User: How does a small helical binder grip a site made largely of loops, where aromatic rings and prolines lie beside positively charged side chains? It has to cover greasy surface without stranding those charges away from water. The target is a bacterial thioredoxin family protein, and the minibinder has 67 residues.

Target sequence: MNIGDPAPPFELPATDGTSHGLDGSLTAVVFTCNHCPYALAWHDRLLAVARDYDGRARMLLINPNDAERYPRDSAEAMRERVEGDGGWPVPYLRDESQAVARDFGAKTTPDVFVVDADGRLAYRGAPDSDYEDPSQDAAWLRGALDAVLAGEQPEPAETEPVGCSVKWSQ

Starting binder: MVSRQEAIYVVEDLAHFLGIKNIPNPEKMSKEELAEALEEFIKIDGGKYPYAKEMIEIAKEYIEQVK

In silico complex, binder last:
């Protein structure tokens, strides 16, 4: 999937039993998992973005990992994590078939896809330039959301996703 | 219990996260070689990276299984 392409539609279950997909509003679709150090390092920054953009952009976090081979990424493990944290400000979705991750071309956890109100990909990549630097605040993602909200094209529109490989089923 | 496939993923992911280059293909490692690699990665981490904590705990579990 390339910048400007229509994003694939989807509907996935969240940990609370509700169902979510793209709805014609500005949405950050972020592939993640429960155990990847990159995903964990960026997680609080991603949640801060979700809080800061509440009412202007949505965020959907998607775990696509094979739960047969990596049961720590199962729907039950996802629910336990959200509940153990006292709830998240955004839905945590299970892509059990991995069809959504395949359709998006997700490669790592995290892998960030910003979909604009026309349903087109506006940004793809990492949240910011350095998962190791705790002073960073997901500036690439924030910059992409700000640009789209202003009717502008993100710059950069694309960065290299950095993370653990998505754990594909055989 | 940590499966062989999980141990392979943990070797790959920790090596990548810690910046370790030139590891042998984990899919060709014996269970003893996987455990030895994970022991080395735990030393390199040394508790320095709190986000690696869960991966380190999976690694420790696998090492104990191989003993």
């Amino acid at each position: 999937m390339n910048i400007g392409d229509p994003a694939p539609p989807f509907e996935l279950p969240a940990t609370d039993g509700t169902s979510h997909g793209l709805d014609g509003s500005l949405t950050a679709v972020v592939f993640t998992c429960n155990h990847c150090p990159y995903a964990l390092a960026w997680h609080d920054r991603l949640l801060a973005v979700a809080r800061d953009y509440d009412g202007r952009a949505r965020m959907l976090l998607i775990n696509p990992n094979d739960a047969e081979r990596y049961p720590r990424d199962s729907a039950e493990a996802m629910r336990e994590r959200v509940e153990g944290d006292g709830g998240w400000p955004v839905p945590y979705l299970r892509d059990e078939s991995q069809a959504v991750a395949r359709d998006f071309g997700a490669k790592t956890t995290p892998d960030v896809f910003v979909v604009d109100a026309d349903g087109r990909l506006a940004y793809r990549g990492a949240p910011d330039s350095d998962y190791e630097d705790p002073s960073q605040d997901a500036a690439w993602l924030r910059g992409a959301l700000d640009a789209v909200l202003a009717g502008e094209q993100p710059e950069p529109a694309e960065t290299e996703p950095v993370g653990c490989s998505v754990k594909w089923s055989q | 219990m940590v499966s062989r496939q999980e141990a392979i993923y943990v070797v790959e992911d920790l090596a990548h996260f810690l910046g370790i280059k030139n590891i042998p293909n984990p899919e060709k490692m014996s269970k003893e070689e996987l455990a030895e690699a994970l022991e080395e990665f735990i030393k390199i981490d040394g508790g320095k990276y709190p986000y690696a904590k869960e991966m380190i705990e999976i690694a420790k579990e696998y090492i104990e299984q191989v003993k």

Expert: The binder meets this mixed surface with its first and third helices. Every structure and binding effect discussed here is inferred by computation, and none is measured.

User: What does p.Val10Ile + p.Glu54Asp do to the starting binder?

Expert: Predicted affinity is far higher. In helix 1, Val10 has no steady contact, whereas Ile10 grazes target Tyr70. In helix 3, Asp54 keeps glutamate's hydrogen bond to target His35 and also rests against His35 and Leu40, while binder Met55 loses contact with that histidine. The shorter acid may fit more snugly, but this mutant alone cannot separate the changes. Both carry forward in the current lead.

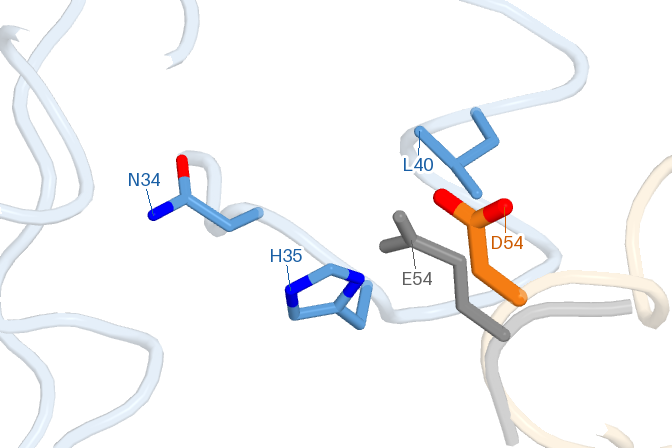
The p.Glu54Asp change beside target Asn34, His35 and Leu40, with the old side chain gray, the new one orange and target residues blue. Each close-up shows one of several predicted models, with close polar atoms joined by dashes; the text follows the consensus of the predictions, so the two can differ.

User: What about p.Glu6Leu in helix 1?

Expert: The modelled interface deteriorates sharply. Binder Glu6 lies against target Tyr70 and Pro71 and forms a salt bridge with Arg72. With leucine, the binder cannot be placed reliably. A hydrocarbon could cover those rings, but it offers the arginine no partner, which may explain the loss.

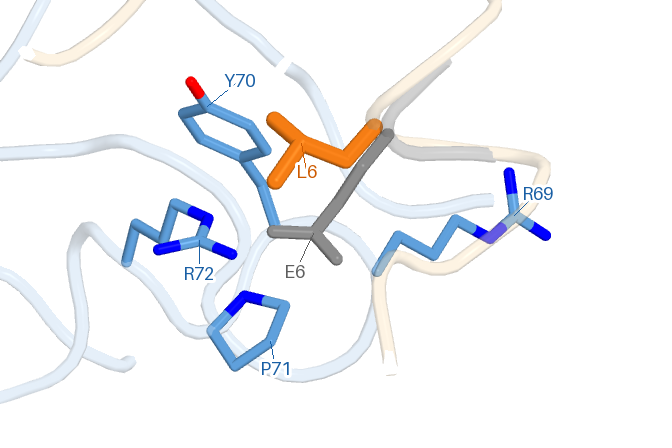
The p.Glu6Leu change, overlaid on the earlier pose, near target Arg69, Tyr70, Pro71 and Arg72.

User: And p.Glu6Gln?

Expert: This mutant is far less likely to bind, by the model, and its position on the target is uncertain. Glutamine has nearly the shape of glutamate and can still form hydrogen bonds, but it is neutral. Together with leucine, it suggests that the negative charge facing target Arg72 matters. Glu6 stays.

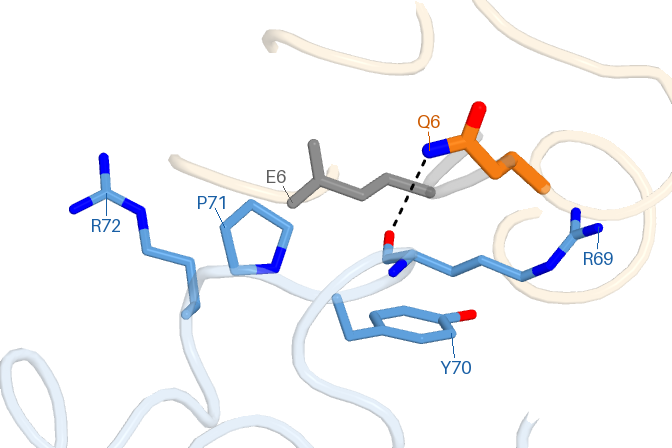
The p.Glu6Gln change with target Arg69, Tyr70, Pro71 and Arg72.

User: How does p.Phe17Met fare?

Expert: Predicted affinity is much lower. Phe17, in binder helix 1, nestles against target Pro37, Tyr38 and Tyr131, while the methionine mutant has no dependable bound arrangement. Methionine is also hydrophobic, but its flexible chain may fit these rings less well.

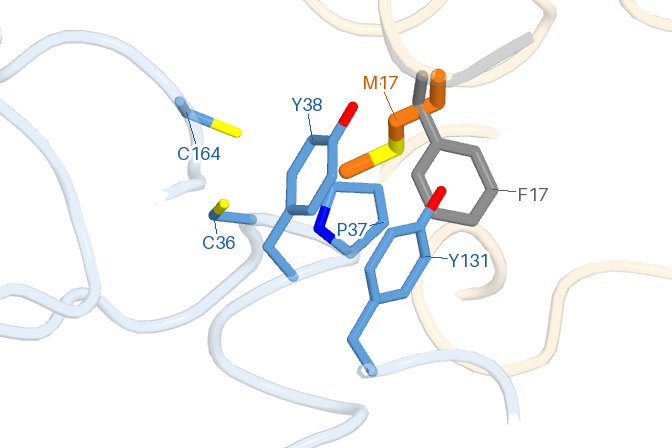
The p.Phe17Met change, superimposed on the earlier pose, among target Cys36, Pro37, Tyr38, Tyr131 and Cys164.

User: What happens with p.Asp13Met + p.Met55Tyr?

Expert: By the model, binding becomes far less likely, and no convincing complex emerges. In the current lead, Asp13 of helix 1 touches target Cys164 and pairs with the charge of Lys167, while Met55 of helix 3 covers target Pro37. Losing the salt bridge could hurt, as could crowding the proline with a rigid ring. Neither change is kept.

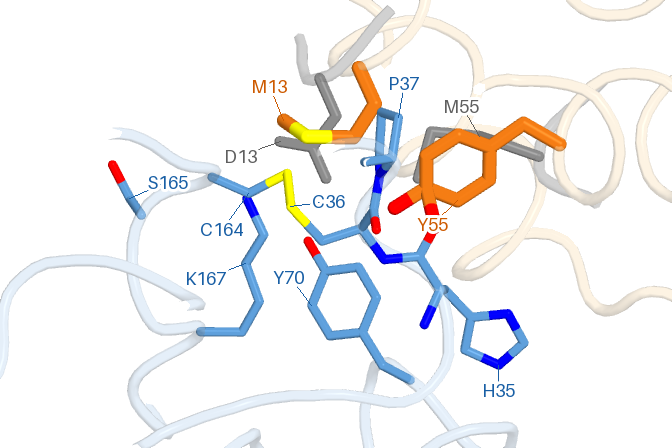
The p.Asp13Met + p.Met55Tyr changes near target His35, Pro37, Cys164 and Lys167.

User: And p.Asp13Ala + p.Tyr51Trp?

Expert: The modelled interface deteriorates greatly. Ala13 gives up the salt bridge to target Lys167 and only brushes Tyr38 and Cys164. In helix 3, Trp51 retains tyrosine's contacts with target Pro37, Leu40 and Ala41 and extends to Glu132 and Pro134. Elsewhere, binder Tyr9 reaches target Cys164, binder Phe17 gains a backbone hydrogen bond to target Tyr38, and binder Glu6 leaves target Pro71. The added contacts may not repay the lost charge pair, though tryptophan could carry its own cost.

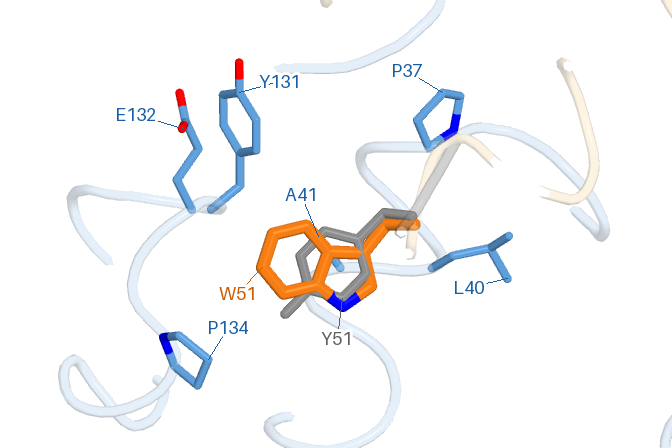
The p.Tyr51Trp change beside target Pro37, Leu40, Ala41, Tyr131, Glu132 and Pro134.

User: What does p.Phe17Leu give?

Expert: Much lower predicted affinity. No trustworthy placement shows what replaces the phenyl ring's contacts with target Pro37, Tyr38 and Tyr131. Leucine, like methionine, is greasy, so hydrophobicity alone seems insufficient here in the current lead.

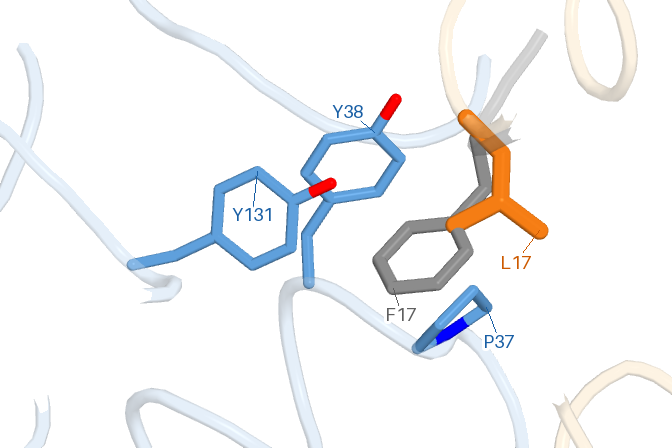
The p.Phe17Leu change against target Pro37, Tyr38 and Tyr131.

User: How about p.Phe17Ala + p.Glu36Lys?

Expert: The pair is far less likely to bind, by the model, and its docking is unresolved. Alanine removes most of the side chain that meets the target's proline and tyrosines. Binder Glu36, in helix 2, has no stable target contact, but reversing its charge could affect the binder itself, so alanine cannot take all the blame.

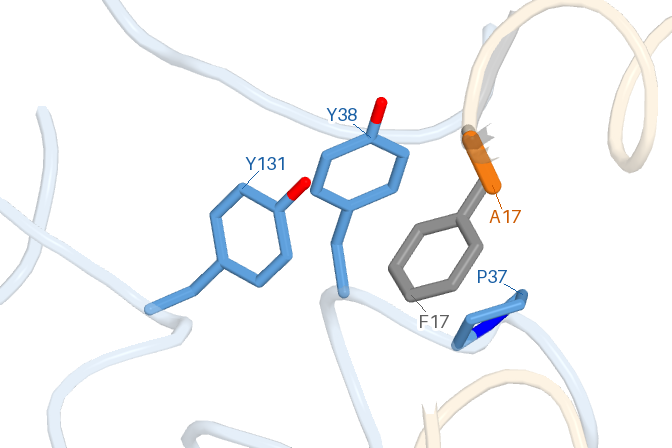
The p.Phe17Ala change, laid over the earlier pose, with target Pro37, Tyr38 and Tyr131.

User: What follows from p.His16Lys?

Expert: The modelled interface improves. His16, in helix 1, leans on target Tyr38 and hydrogen bonds to it. Lys16 has a backbone hydrogen bond to that tyrosine and also bonds to the backbone of target Gly163. Binder Phe17 gains a backbone hydrogen bond to target Tyr38, while binder Glu6 slips off target Pro71. Lysine's long reach plausibly lets it fasten an additional loop. This mutant becomes the current lead.

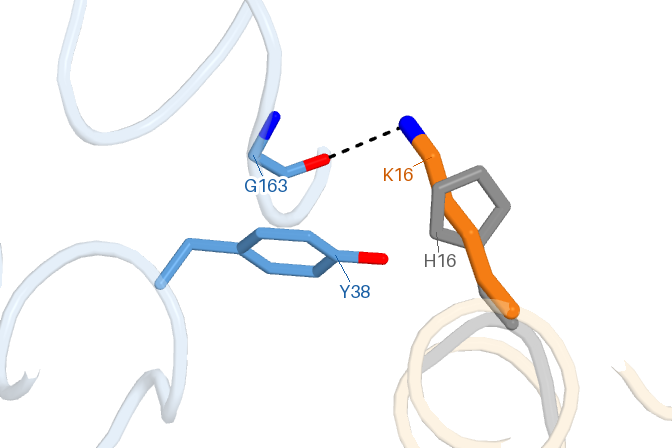
The p.His16Lys change with target Tyr38 and Gly163.

User: And p.Asp13Val + p.Asp54Leu?

Expert: Predicted affinity is far lower, with no reliable bound structure. The two binder acids ordinarily supply the salt bridge to target Lys167 and the hydrogen bond to target His35. Hydrocarbon side chains can make neither, which is a likely explanation, although their separate costs are unknown.

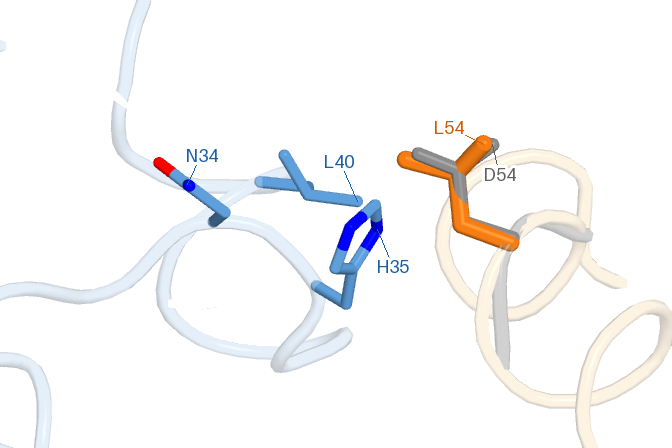
The p.Asp54Leu change, overlaid on the earlier pose, near target Asn34, His35 and Leu40.

User: What is the effect of p.Phe17Val?

Expert: Predicted affinity is about the same. Val17 keeps the contacts with target Pro37 and Tyr38, including the backbone hydrogen bond. It no longer reaches target Tyr131, but binder Tyr51 now does, perhaps compensating. An aromatic ring therefore seems dispensable here. The contacts do not explain why valine is tolerated when leucine and methionine are not, and those mutants also differ in having His16. The current lead retains Phe17.

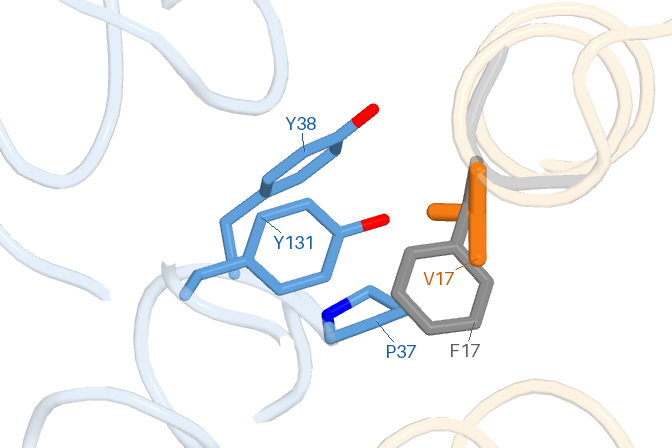
The p.Phe17Val change beside target Pro37, Tyr38 and Tyr131.

User: What about p.Tyr49Met, in a binder loop?

Expert: The modelled interface deteriorates severely. Tyr49 only skims target Glu132, and Met49 makes no persistent contact. So small a difference does not account for the result. The tyrosine might support the loop leading into helix 3, but that is conjecture.

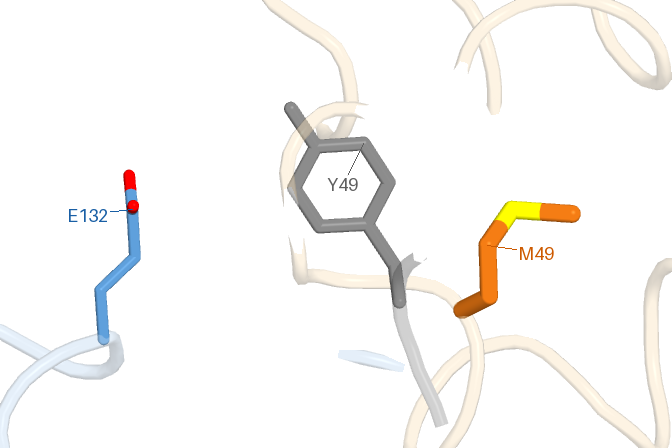
The p.Tyr49Met change near target Glu132.

User: And p.Lys16Tyr + p.Tyr49Asp?

Expert: Binding is much less likely, by the model, which finds no clear placement. Tyrosine may be unable to reproduce lysine's bond to the target Gly163 backbone. Asp49 both removes the loop's ring and could put a negative charge near target Glu132. Either change, or both, could be responsible.

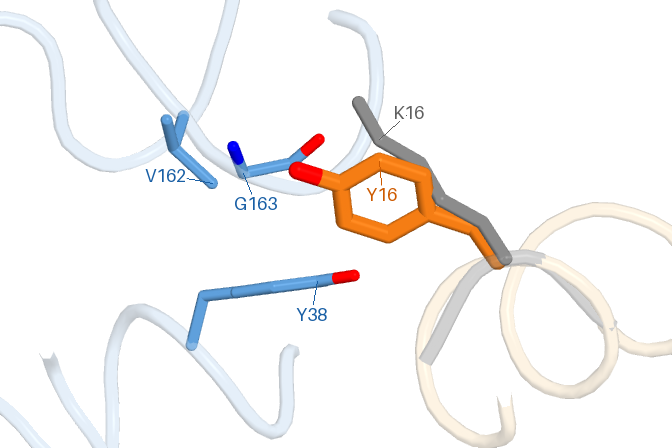
The p.Lys16Tyr change, superimposed on the earlier pose, with target Tyr38, Val162 and Gly163.

User: How does p.Ile58Gln in helix 3 compare?

Expert: Its predicted affinity is far lower than the current lead's. Ile58 sits against target His35 and Arg72, whereas Gln58 touches and hydrogen bonds to target Tyr70 and Arg72. Meanwhile, binder Glu6 loses its salt bridge to that arginine, binder Gln5 leaves target Arg69, and binder Asp54 leaves target Leu40. The amide may compete for the arginine, so that new hydrogen bonds come at the price of a more useful network.

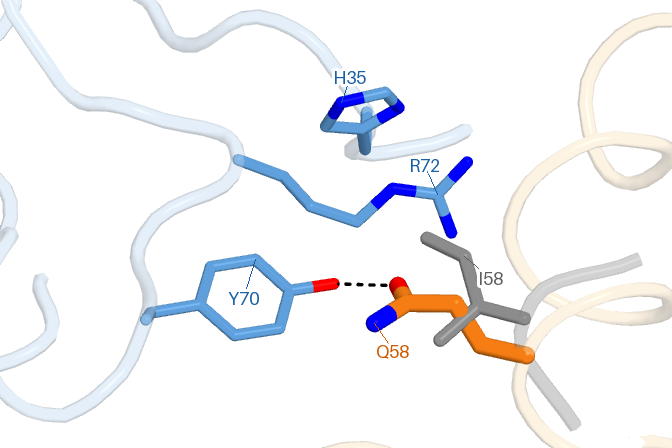
The p.Ile58Gln change among target His35, Tyr70 and Arg72.

User: What happens with p.Lys16His + p.Asp54Glu?

Expert: The modelled interface deteriorates heavily, leaving no credible docking. These reversions remove the lysine that reaches target Gly163 and lengthen the acid beside target His35 and Leu40. What remains is the starting binder with only Ile10 added. This suggests that isoleucine alone does not explain the first mutant's gain, and that Asp54 contributes.

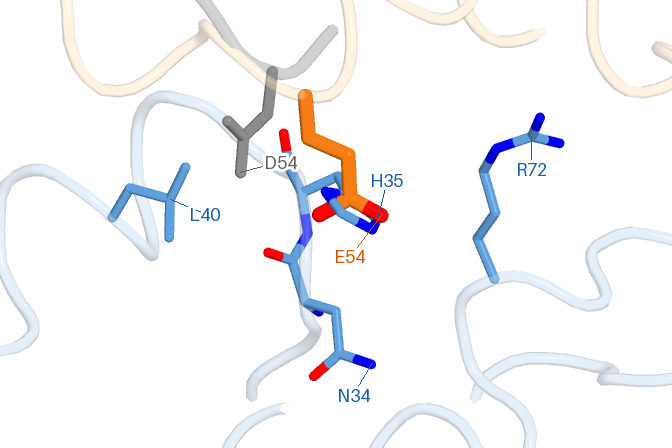
The p.Asp54Glu change, laid over the earlier pose, near target Asn34, His35, Leu40 and Arg72.

User: And p.Phe17Asn?

Expert: By the model, this mutant is far less likely to bind, and its bound position is unclear. Phenylalanine and valine both offer nonpolar surface to target Pro37 and Tyr38. Asparagine would probably shed water from its amide there without adequate replacement partners.

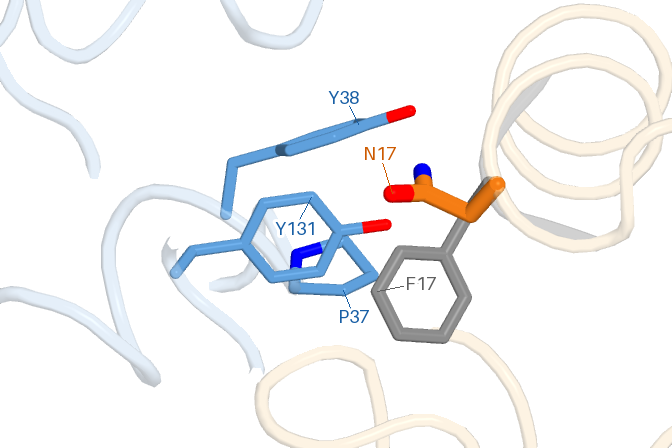
The p.Phe17Asn change, overlaid on the earlier pose, with target Pro37, Tyr38 and Tyr131.

User: What does p.Tyr51Ile do?

Expert: It makes predicted affinity much lower. Binder Tyr51 spreads across target Pro37, Leu40 and Ala41, while the isoleucine mutant yields no well-defined complex. A shorter, branched side chain may fail to span this helical patch.

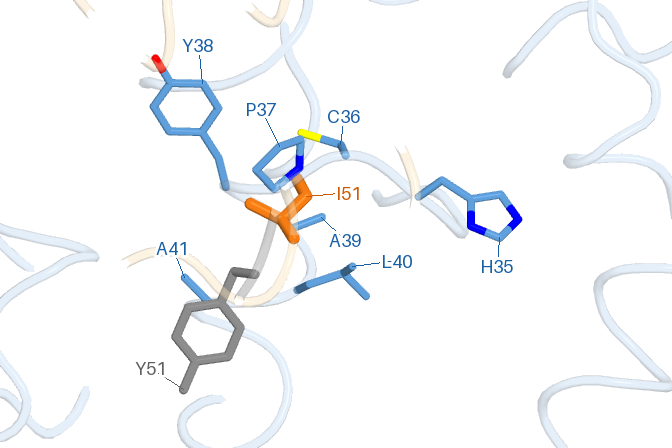
The p.Tyr51Ile change, superimposed on the earlier pose, beside target residues His35 through Ala41.

User: What about p.Tyr9Phe in helix 1?

Expert: Predicted affinity is higher. Tyr9 rests against target Lys167, and Phe9 keeps that contact while adding target Arg69 and Tyr70. Binder Glu6 also regains target Pro71. Without its hydroxyl, the ring may settle more easily among the target tyrosine and the carbon stems of the charged residues. The change joins the current lead.

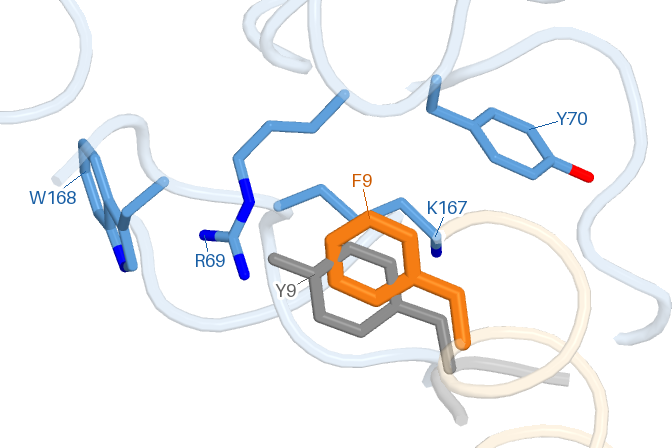
The p.Tyr9Phe change with target Arg69, Tyr70, Lys167 and Trp168.

User: Which design comes out best overall?

Expert: The one carrying p.Tyr9Phe + p.Val10Ile + p.His16Lys + p.Glu54Asp. Its interface is confidently modelled, and its predicted affinity is far higher than the starting binder's.

Best design: MVSRQEAIFIVEDLAKFLGIKNIPNPEKMSKEELAEALEEFIKIDGGKYPYAKDMIEIAKEYIEQVK

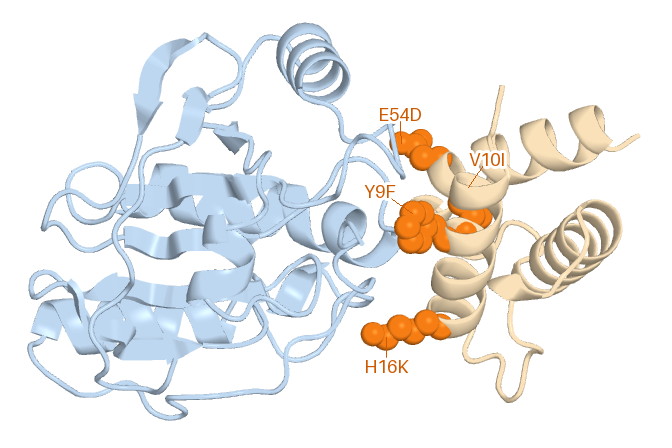
The whole final complex, with the target pale blue, the binder pale orange and side chains that differ from the start as orange spheres.

User: What does this target want from a binder?

Expert: The predictions favor well-placed acids around nonpolar packing. Binder Glu6 and Glu61 pair with target Arg72, and binder Asp13 with target Lys167, although only Glu6 is changed on its own. They also favor a short acid at binder position 54 for target His35, and lysine at 16 for the target Gly163 backbone.

For packing, they favor binder Phe9 beside target Tyr70, binder Ile58 beside target His35 and Arg72, and binder Phe17, Tyr51 and Met55 around target Pro37. Valine is comparable at 17 in a binder with Lys16. Binder Tyr49 appears worth keeping despite its scant contact.

The predictions argue against neutralizing the binder's interface acids, putting an amide at 17 or 58, or trading the ring at 51 for isoleucine. Hydrophobic residues do not appear interchangeable, and extra contacts seem a poor exchange for an existing salt bridge.